The target was the HTH-type transcriptional regulator YbaQ from Sulfurospirillum diekertiae.

Target sequence: MKMMHREPTHPGVFLEEDYFKPLGLTHEEAAKLLGIDISMLEALLQKELRVSQELAMRLERVFKTEWEFWVNAQRAYDVWRQNQINTNTKV

Starting minibinder sequence: SLTREEILARIRILYFLRELESIFYQLFGNLSEEEVREIVRNVFLKIKEEFGISREEIERYIEEFIRHYEEYGFPSDEELNEMADEIVRYIFSR

Computed backbone of the complex, before any changes:
Amino acid sequence: MKMMHREPTHPGVFLEEDYFKPLGLTHEEAAKLLGIDISMLEALLQKELRVSQELAMRLERVFKTEWEFWVNAQRAYDVWRQNQINTNTKV
Amino acid sequence: SLTREEILARIRILYFLRELESIFYQLFGNLSEEEVREIVRNVFLKIKEEFGISREEIERYIEEFIRHYEEYGFPSDEELNEMADEIVRYIFSR
Repeated sequence: MKMMHREPTHPGVFLEEDYFKPLGLTHEEAAKLLGIDISMLEALLQKELRVSQELAMRLERVFKTEWEFWVNAQRAYDVWRQNQINTNTKV
Repeated sequence: SLTREEILARIRILYFLRELESIFYQLFGNLSEEEVREIVRNVFLKIKEEFGISREEIERYIEEFIRHYEEYGFPSDEELNEMADEIVRYIFSR
């Protein structure tokens, strides 16, 4: 059985690479569509903001991808990050 | 460049492949070979249903994924994008 070792793709990276760039959306346009501050959007894209359920529901409304997807992607990142912390703190 | 319809299909295919990634990370990689095969199959069958892909063709994608997984582990982000691009090309060329 093979273990997952690489950093899972953060939902902010999905958003930039799979949605914004192919659809031709600037960060300003995307923030306006989502109804959030551009600084909040940029923090998400830099992996500095967790996707809350509220943000996930805004993403679903705008981009039609189910809100559970965004929460689950964030959880996968959180699980990986916690595993990295646990591994680094062990003797 | 991709049409709008191709972009939307690509987003949806990556949605399913990212769900696969999320499942594997949440389970901490403690899956038997049979469990991996079942999970992969179940996700690809959703792609088949949504895009009307033949059973023969989706089985080919499943086996390619599993062969890659067994040899190299879970696909990298670049490899998932390549898989999505391949499936989009198939859907829109048939």

All structures and binding outcomes described here were predicted by computer rather than measured.

The first mutant carried Tyr25→Phe in the binder's first helix. The tyrosine had rested against the target's Met4, Pro8, Ala76 and Trp80 and hydrogen-bonded to the backbone of Arg6. The replacement ranked better and became the running best. Phenylalanine packed against Met4, Arg6 and Pro8, while nearby binder Glu21 gained a hydrogen bond to target Thr9. The ring apparently mattered more than its hydroxyl, which can be costly to bury.

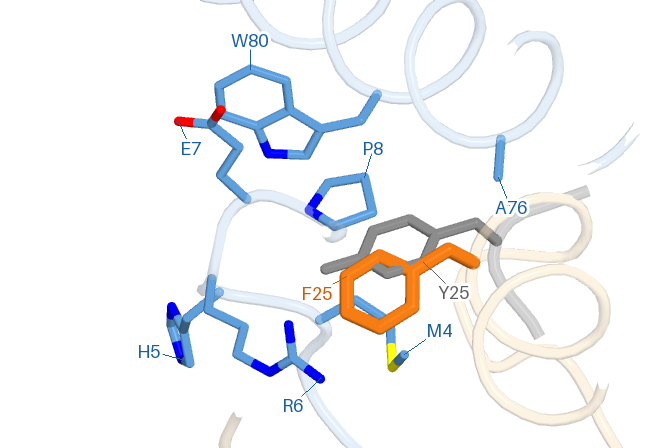
Tyr25→Phe near target Met4, Arg6 and Pro8, with the old side chain in gray, the new one in orange and target residues in blue. Dashes in these pictures mark polar contacts in a single prediction; the text follows the consensus of the predictions, so the two can differ.

Ile11→Tyr came next, at a first-helix position touching the target's Tyr19 and Leu23. It was expected to hurt binding and was dropped. Tyrosine lay against Asp18 and Pro22 instead, and binder Ile7 and Leu14 lost their contacts with those residues. The long ring was probably a poor fit for the hydrophobic spot isoleucine had filled.

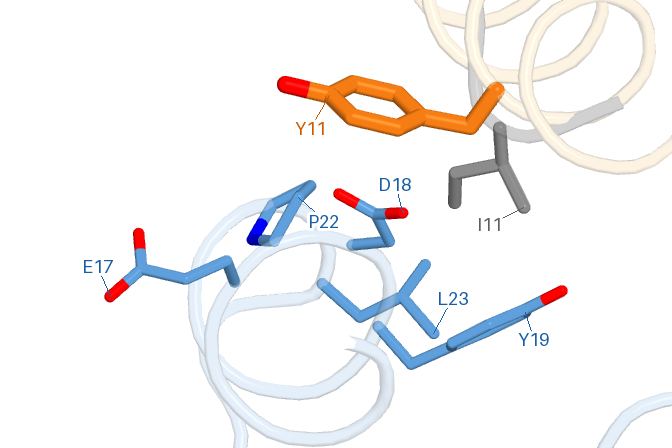
Ile11→Tyr beside target Asp18, Tyr19, Pro22 and Leu23.

Another mutant combined Ile11→Val, Tyr15→Phe, Ser22→Gln and Ser76→Arg. Besides Ile11's contacts with Tyr19 and Leu23, Tyr15 had packed on the target's Thr65 and Phe69, while the serines had only grazed the target. This set ranked worse than the running best. Val11 traded Leu23 for target Phe14, Phe15 kept the same partners, and Gln22 hydrogen-bonded to the backbone of Phe69. Binder Gln26 lost its hold on target Arg75 and Ala76, which may have offset the gains, though no single replacement could be blamed.

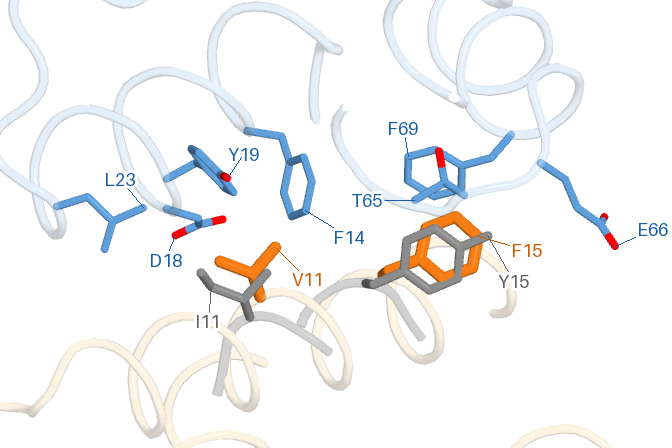
Tyr15→Phe and Ile11→Val with target Phe14, Tyr19, Leu23, Thr65 and Phe69.

Tyr15→Leu, Gln26→Leu, Tyr69→Phe and Ser76→Thr were tried together. Tyr15 had contacted the target's Thr65 and Phe69, Gln26 its Arg75 and Ala76, and Tyr69 its Lys2, with Ser76 just brushing Arg6. The calculation disfavored the combination. Both leucines kept their predecessors' partners, and the binder's new Phe69 touched target Met1. Binder Leu14, Phe25 and Phe28 each lost some packing, but the contacts offered no clear cause.

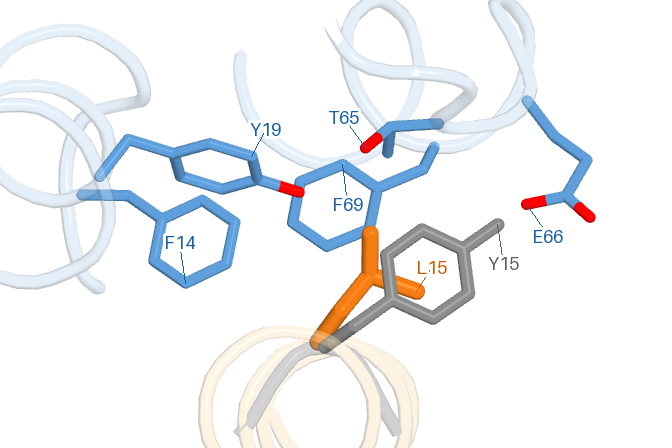
Tyr15→Leu near target Thr65, Glu66 and Phe69.

The next mutant held Arg4→Glu, Tyr15→Ile, Arg18→Pro and Phe28→Asn. Arg18 had hydrogen-bonded to the target's Thr9, packed on Phe14 and Phe69, and formed a salt bridge with Asp18. Tyr15 had lain on Thr65 and Phe69, loop residue Phe28 had covered Val79, Trp80 and Asn83, and Arg4 had skimmed Leu23. The set was expected to reduce affinity sharply, and no reliable bound structure emerged. Proline was a natural suspect, since it would remove arginine's interactions and disrupt the helix.

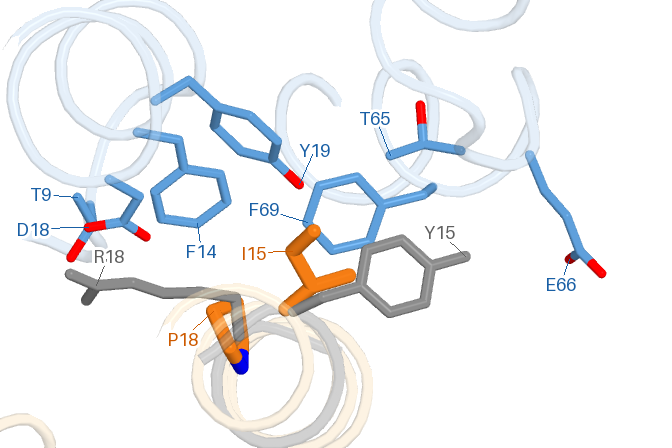
Tyr15→Ile and Arg18→Pro, laid onto the earlier design's pose, near target Thr9, Phe14, Asp18 and Phe69.

Ser22→Ala changed a first-helix residue only loosely in touch with the target's Asn72, Ala73 and Ala76. The ranking was essentially unchanged, so serine stayed. Alanine packed against Asn72, suggesting that either small side chain could serve here.

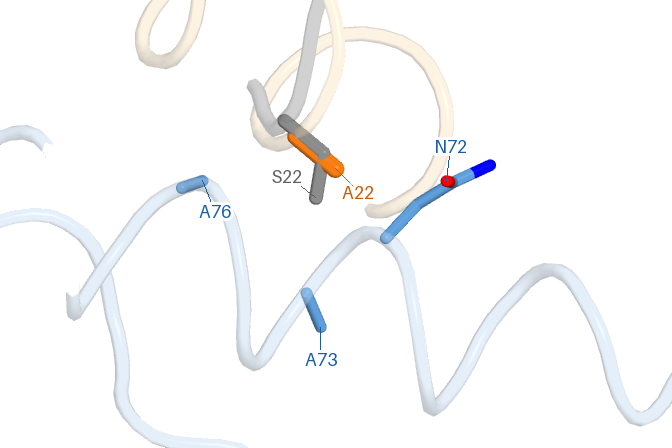
Ser22→Ala facing target Asn72, Ala73 and Ala76.

Tyr15→Trp, Arg18→Met, Glu21→Val and Phe74→Leu followed. Tyr15 had rested on the target's Thr65 and Phe69, and Phe74 on Met4. Arg18 had tied together Thr9, Phe14, Asp18 and Phe69, while Glu21 had paired with Arg6 and hydrogen-bonded to Thr9. This mutant ranked far worse, and its position on the target could not be modelled with confidence. Methionine and valine could not supply the lost salt bridges or side-chain hydrogen bonds, a plausible part of the explanation.

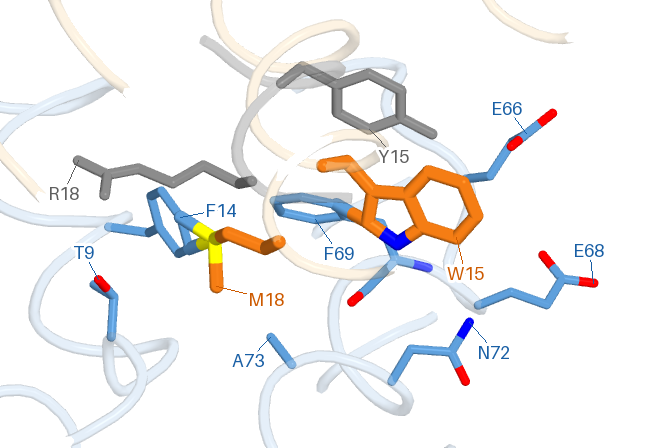
Arg18→Met and Tyr15→Trp with target Thr9, Phe14, Glu66 and Phe69.

Arg18→Tyr was then made alone, at the residue spanning the target's Thr9, Phe14, Asp18 and Phe69. It was strongly disfavored by the calculation. Tyrosine packed on Thr9, Phe14 and Phe69 but made neither the hydrogen bond nor the salt bridge. Binder Arg10 paired with Asp18 instead, evidently without making up the difference. The site seemed to need both parts of arginine: a long stem to lie against aromatic rings and a charged tip for polar partners.

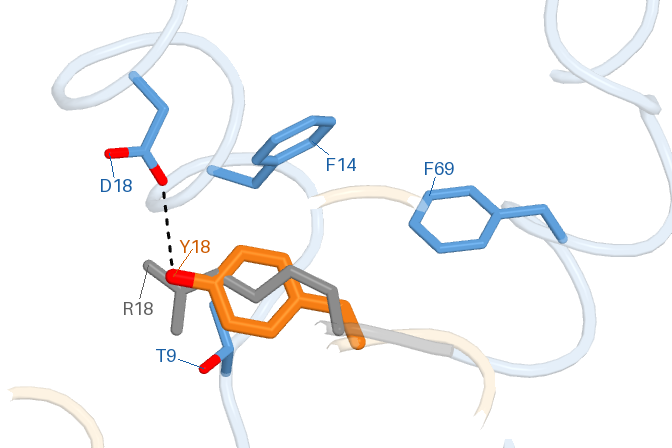
Arg18→Tyr among target Thr9, Phe14, Asp18 and Phe69.

Arg18→His and Glu21→Asp were combined with Phe25→Leu and Tyr69→Phe. The first two positions had shared the target's Thr9 and formed salt bridges with Asp18 and Arg6, respectively. Phe25 had packed on Met4, Arg6 and Pro8, and Tyr69 on Lys2. The result ranked far below the running best. The binder shifted on the target, with His18 keeping Thr9 and Phe14 but missing Asp18 and Phe69. Asp21 held only Arg6, Leu25 made little contact, and binder Phe69 moved to Met3. Shortening several central side chains probably left the helix poorly anchored.

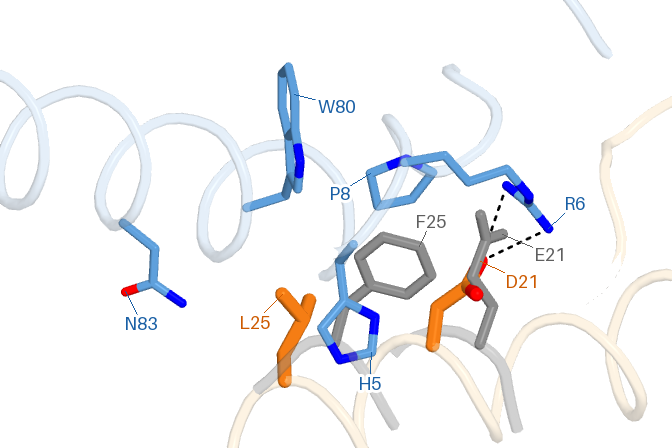
Phe25→Leu and Glu21→Asp near target Arg6, Pro8 and Trp80, with the old binder laid onto the new pose.

Leu2→Met, Phe24→Ile, Gln26→Glu and Phe28→Leu made up the next mutant. Leu2 had no lasting target contact, and Phe24 had only brushed the target's Met4. Gln26 had packed on Arg75 and Ala76, and Phe28 on Val79, Trp80 and Asn83. Together they were expected to enhance affinity greatly, and all were carried forward in the new running best.

Glu26 kept glutamine's packing and added a salt bridge to Arg75. Ile24 reached Met3, Leu28 settled against Met4, Val79 and Asn83, and Met2 stayed out of the interface. Elsewhere, binder Arg12 paired with target Glu66, and Glu21 packed on Pro8. Better charge pairing and a closer fit to the target's N-terminal methionines may both have contributed, but their shares could not be separated.

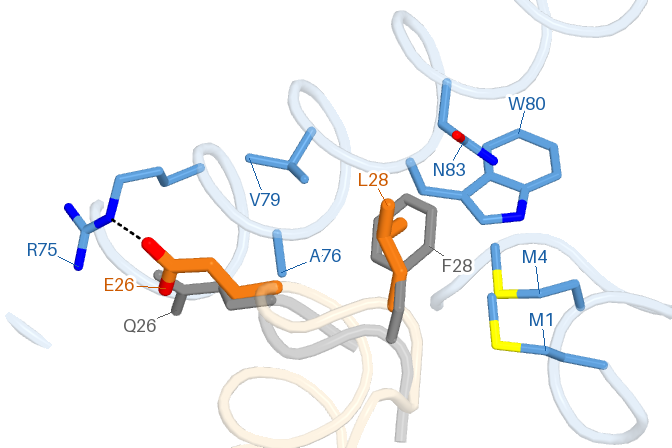
Phe28→Leu and Gln26→Glu with target Met4, Arg75, Ala76, Val79 and Asn83.

Onto this design went Arg10→Asp, Leu14→Gly, Asn30→Glu and Pro75→Val. Arg10 had grazed the target's Glu17, and Leu14 had packed on Asp18. In the loops, Asn30 had touched Met1, and Pro75 had made a backbone hydrogen bond to Arg6. The set was expected to hurt badly, and it yielded no dependable complex. Glycine may have weakened the helix, and Asp10 would have put a negative charge near an acidic patch, though neither idea was tested alone.

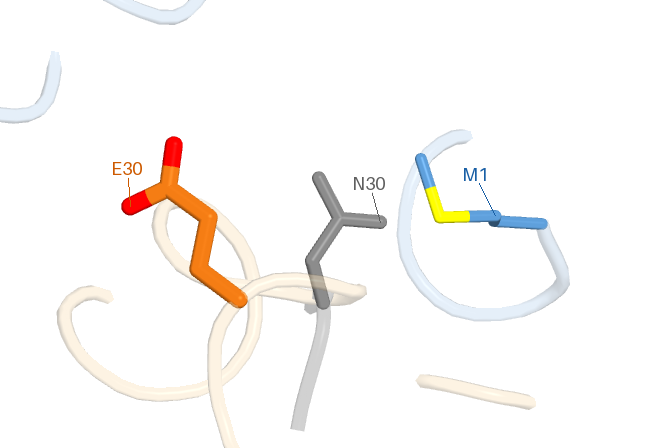
Asn30→Glu beside target Met1, laid onto the earlier design's pose.

Leu14→Asn altered just the first-helix residue lying against the target's Asp18. It ranked much worse. Asparagine still touched Asp18, although binder Glu21 lost its packing on Pro8 and Glu70 its backbone hydrogen bond to Lys2. The local contacts did not explain so large a drop. Leucine's greater hydrophobicity or stronger preference for helices may have mattered.

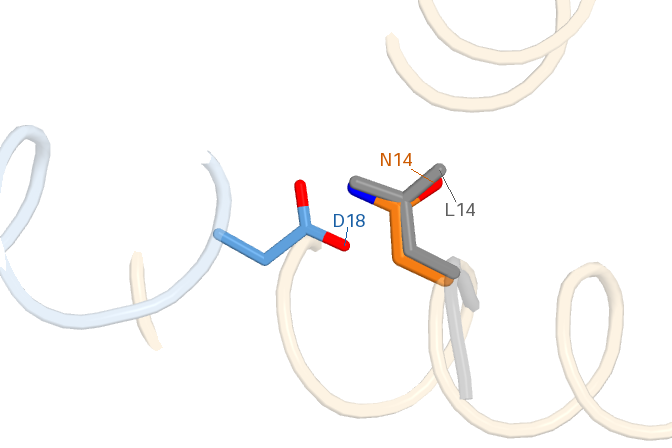
Leu14→Asn next to target Asp18.

Glu26→Phe was tried with Gly29→Pro, Leu31→Val and Glu86→Leu. Glu26 had packed on the target's Arg75 and Ala76 and formed a salt bridge with the arginine. Gly29 had skimmed Met1 and Met3, and the other two had no consistent contact. The calculation disfavored this mutant. Phe26 preserved the packing without the salt bridge, none of the other new residues engaged the target steadily, and binder Glu21 lost a hydrogen bond to Thr9. The cost might have come from those losses or from proline stiffening the loop.

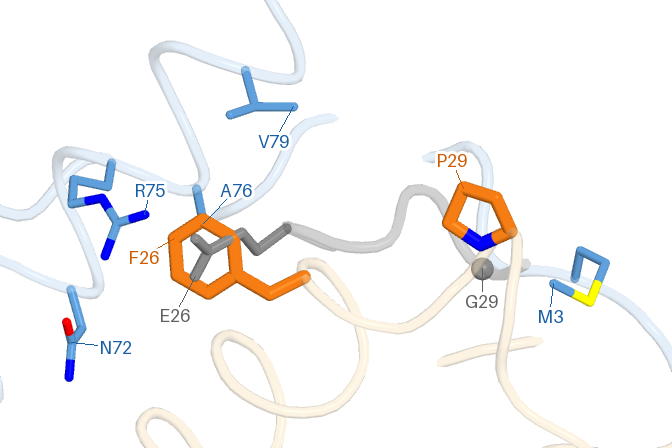
Glu26→Phe and Gly29→Pro with target Met3, Arg75, Ala76 and Val79.

Glu21→Asp was next tested by itself. The glutamate had paired with the target's Arg6, packed on Pro8, and hydrogen-bonded to both the backbone and side chain of Thr9. The replacement was expected to reduce affinity substantially. Aspartate kept only the Arg6 salt bridge, and a new hydrogen bond from binder Asp77 to Thr9 did not compensate. With the charge unchanged, the likely problem was reach, since aspartate is one carbon shorter.

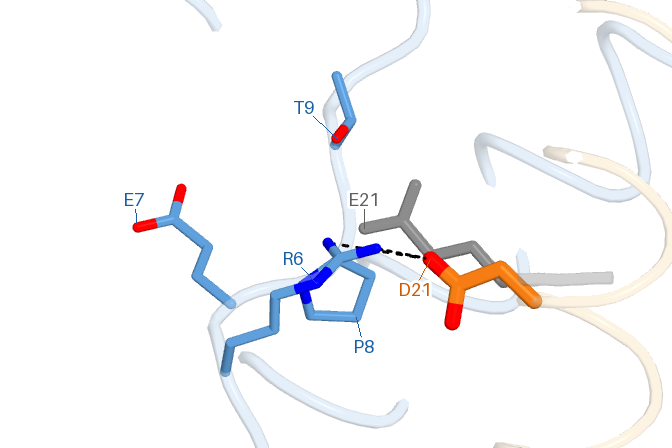
Glu21→Asp along target Arg6, Glu7, Pro8 and Thr9.

Another mutant brought together Ser22→Ala, Glu26→Leu, Leu28→Asn and Asn30→Gly. Ser22 had sat lightly by the target's Asn72, Ala73 and Ala76, and Glu26 had engaged Arg75 and Ala76. Leu28 had packed on Met4, Val79 and Asn83, and Asn30 on Met1. It ranked about level with the running best, which was retained. Ala22 touched Asn72, Leu26 kept the packing at its position, Asn28 hydrogen-bonded to target His5, and Gly30 made no steady contact. The Arg75 salt bridge thus appeared dispensable, at least alongside these other changes.

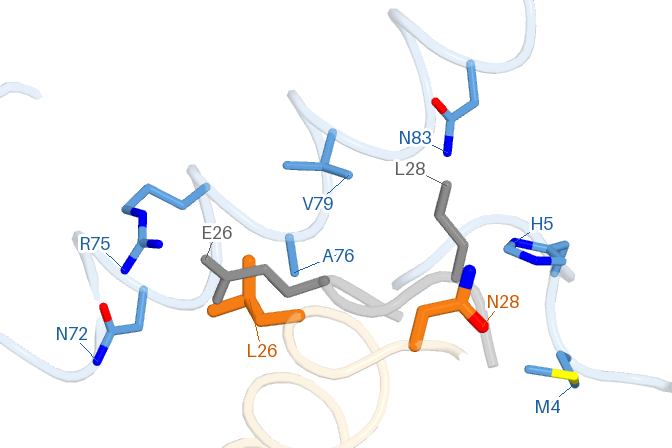
Glu26→Leu and Leu28→Asn near target Met4, His5, Arg75, Ala76 and Val79.

Ile7→Tyr, Leu14→Ile, Arg18→Phe and Asn30→Phe came next. Ile7 had rested on the target's Pro22 and Leu23, Leu14 on Asp18, and Asn30 on Met1, while Arg18 had linked Thr9, Phe14, Asp18 and Phe69. The calculation weighed heavily against the set. Tyr7 added a hydrogen bond to the backbone of Asp18, Ile14 moved to target Phe14, and Phe30 found no stable partner. Phe18 packed much as tyrosine had there, again without arginine's polar bonds, which probably accounted for some of the drop.

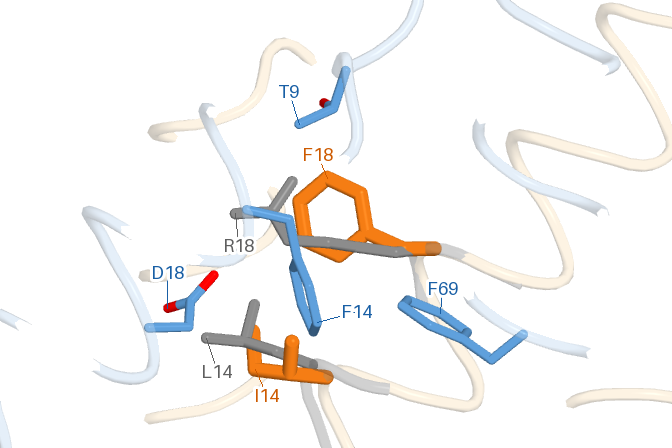
Arg18→Phe and Leu14→Ile among target Thr9, Phe14, Asp18 and Phe69.

Ile7→His, Ile11→Phe, Leu14→Lys and Tyr15→Phe changed one face of the first helix. Ile7 had covered the target's Pro22 and Leu23, Ile11 its Tyr19 and Leu23, Leu14 its Asp18, and Tyr15 its Thr65, Glu66 and Phe69. This mutant ranked far worse. His7 had no sustained contact, Phe11 only grazed Asp18, and Phe15 kept Thr65 and Phe69. Lys14 formed a salt bridge with Asp18, apparently too little to offset the lost hydrophobic packing and other changes.

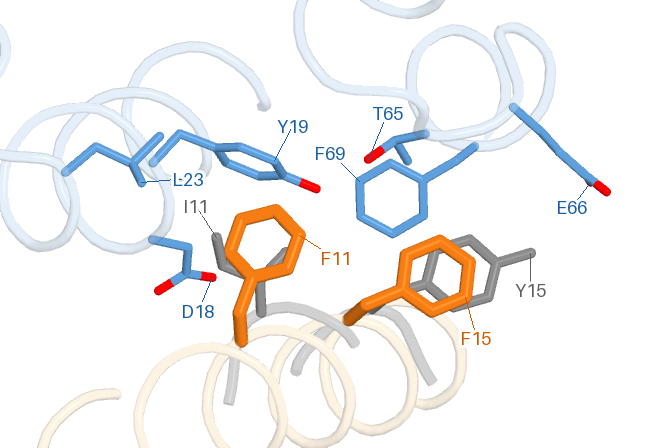
Ile11→Phe and Tyr15→Phe with target Asp18, Tyr19, Leu23, Thr65 and Phe69.

The best design overall combined Tyr25→Phe with Leu2→Met, Phe24→Ile, Gln26→Glu and Phe28→Leu. It ranked far better than the starting design, and its interface was predicted with confidence.

Final sequence: SMTREEILARIRILYFLRELESIIFELLGNLSEEEVREIVRNVFLKIKEEFGISREEIERYIEEFIRHYEEYGFPSDEELNEMADEIVRYIFSR

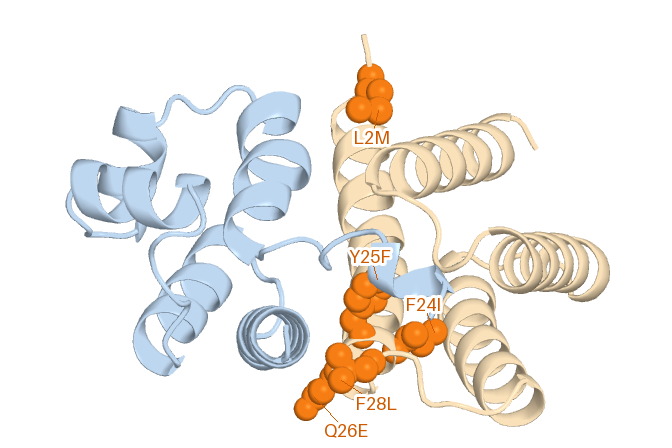
The whole final complex, with the target in pale blue, the binder in pale orange and side chains that differ from the start as orange spheres.

Against YbaQ, the predictions favor a binder helix with two long, charged side chains at its center. Binder Arg18 lies on the target's Phe14 and Phe69 while bonding to Thr9 and Asp18, and binder Glu21 reaches both Arg6 and Thr9. Around them, the calculation prefers hydrophobic residues: isoleucine at 11 against target Tyr19 and Leu23, leucine at 14 against Asp18, and phenylalanine at 25 against Met3, Arg6, Pro8 and Trp80. Binder Ile7 and Tyr15 extend this packing, though neither was varied alone.

The end of the helix and the following loop look more adaptable. Binder Ile24, Glu26 and Leu28 were favored as part of a group, meeting the target's N-terminal methionines and its helix around Arg75 and Val79, but a mutant with leucine at 26 and asparagine at 28 ranked similarly. Serine and alanine both suit position 22. The predictions argue most clearly against an aromatic ring in place of Arg18, a shorter acid at 21, asparagine at 14 and a bulky tyrosine at 11.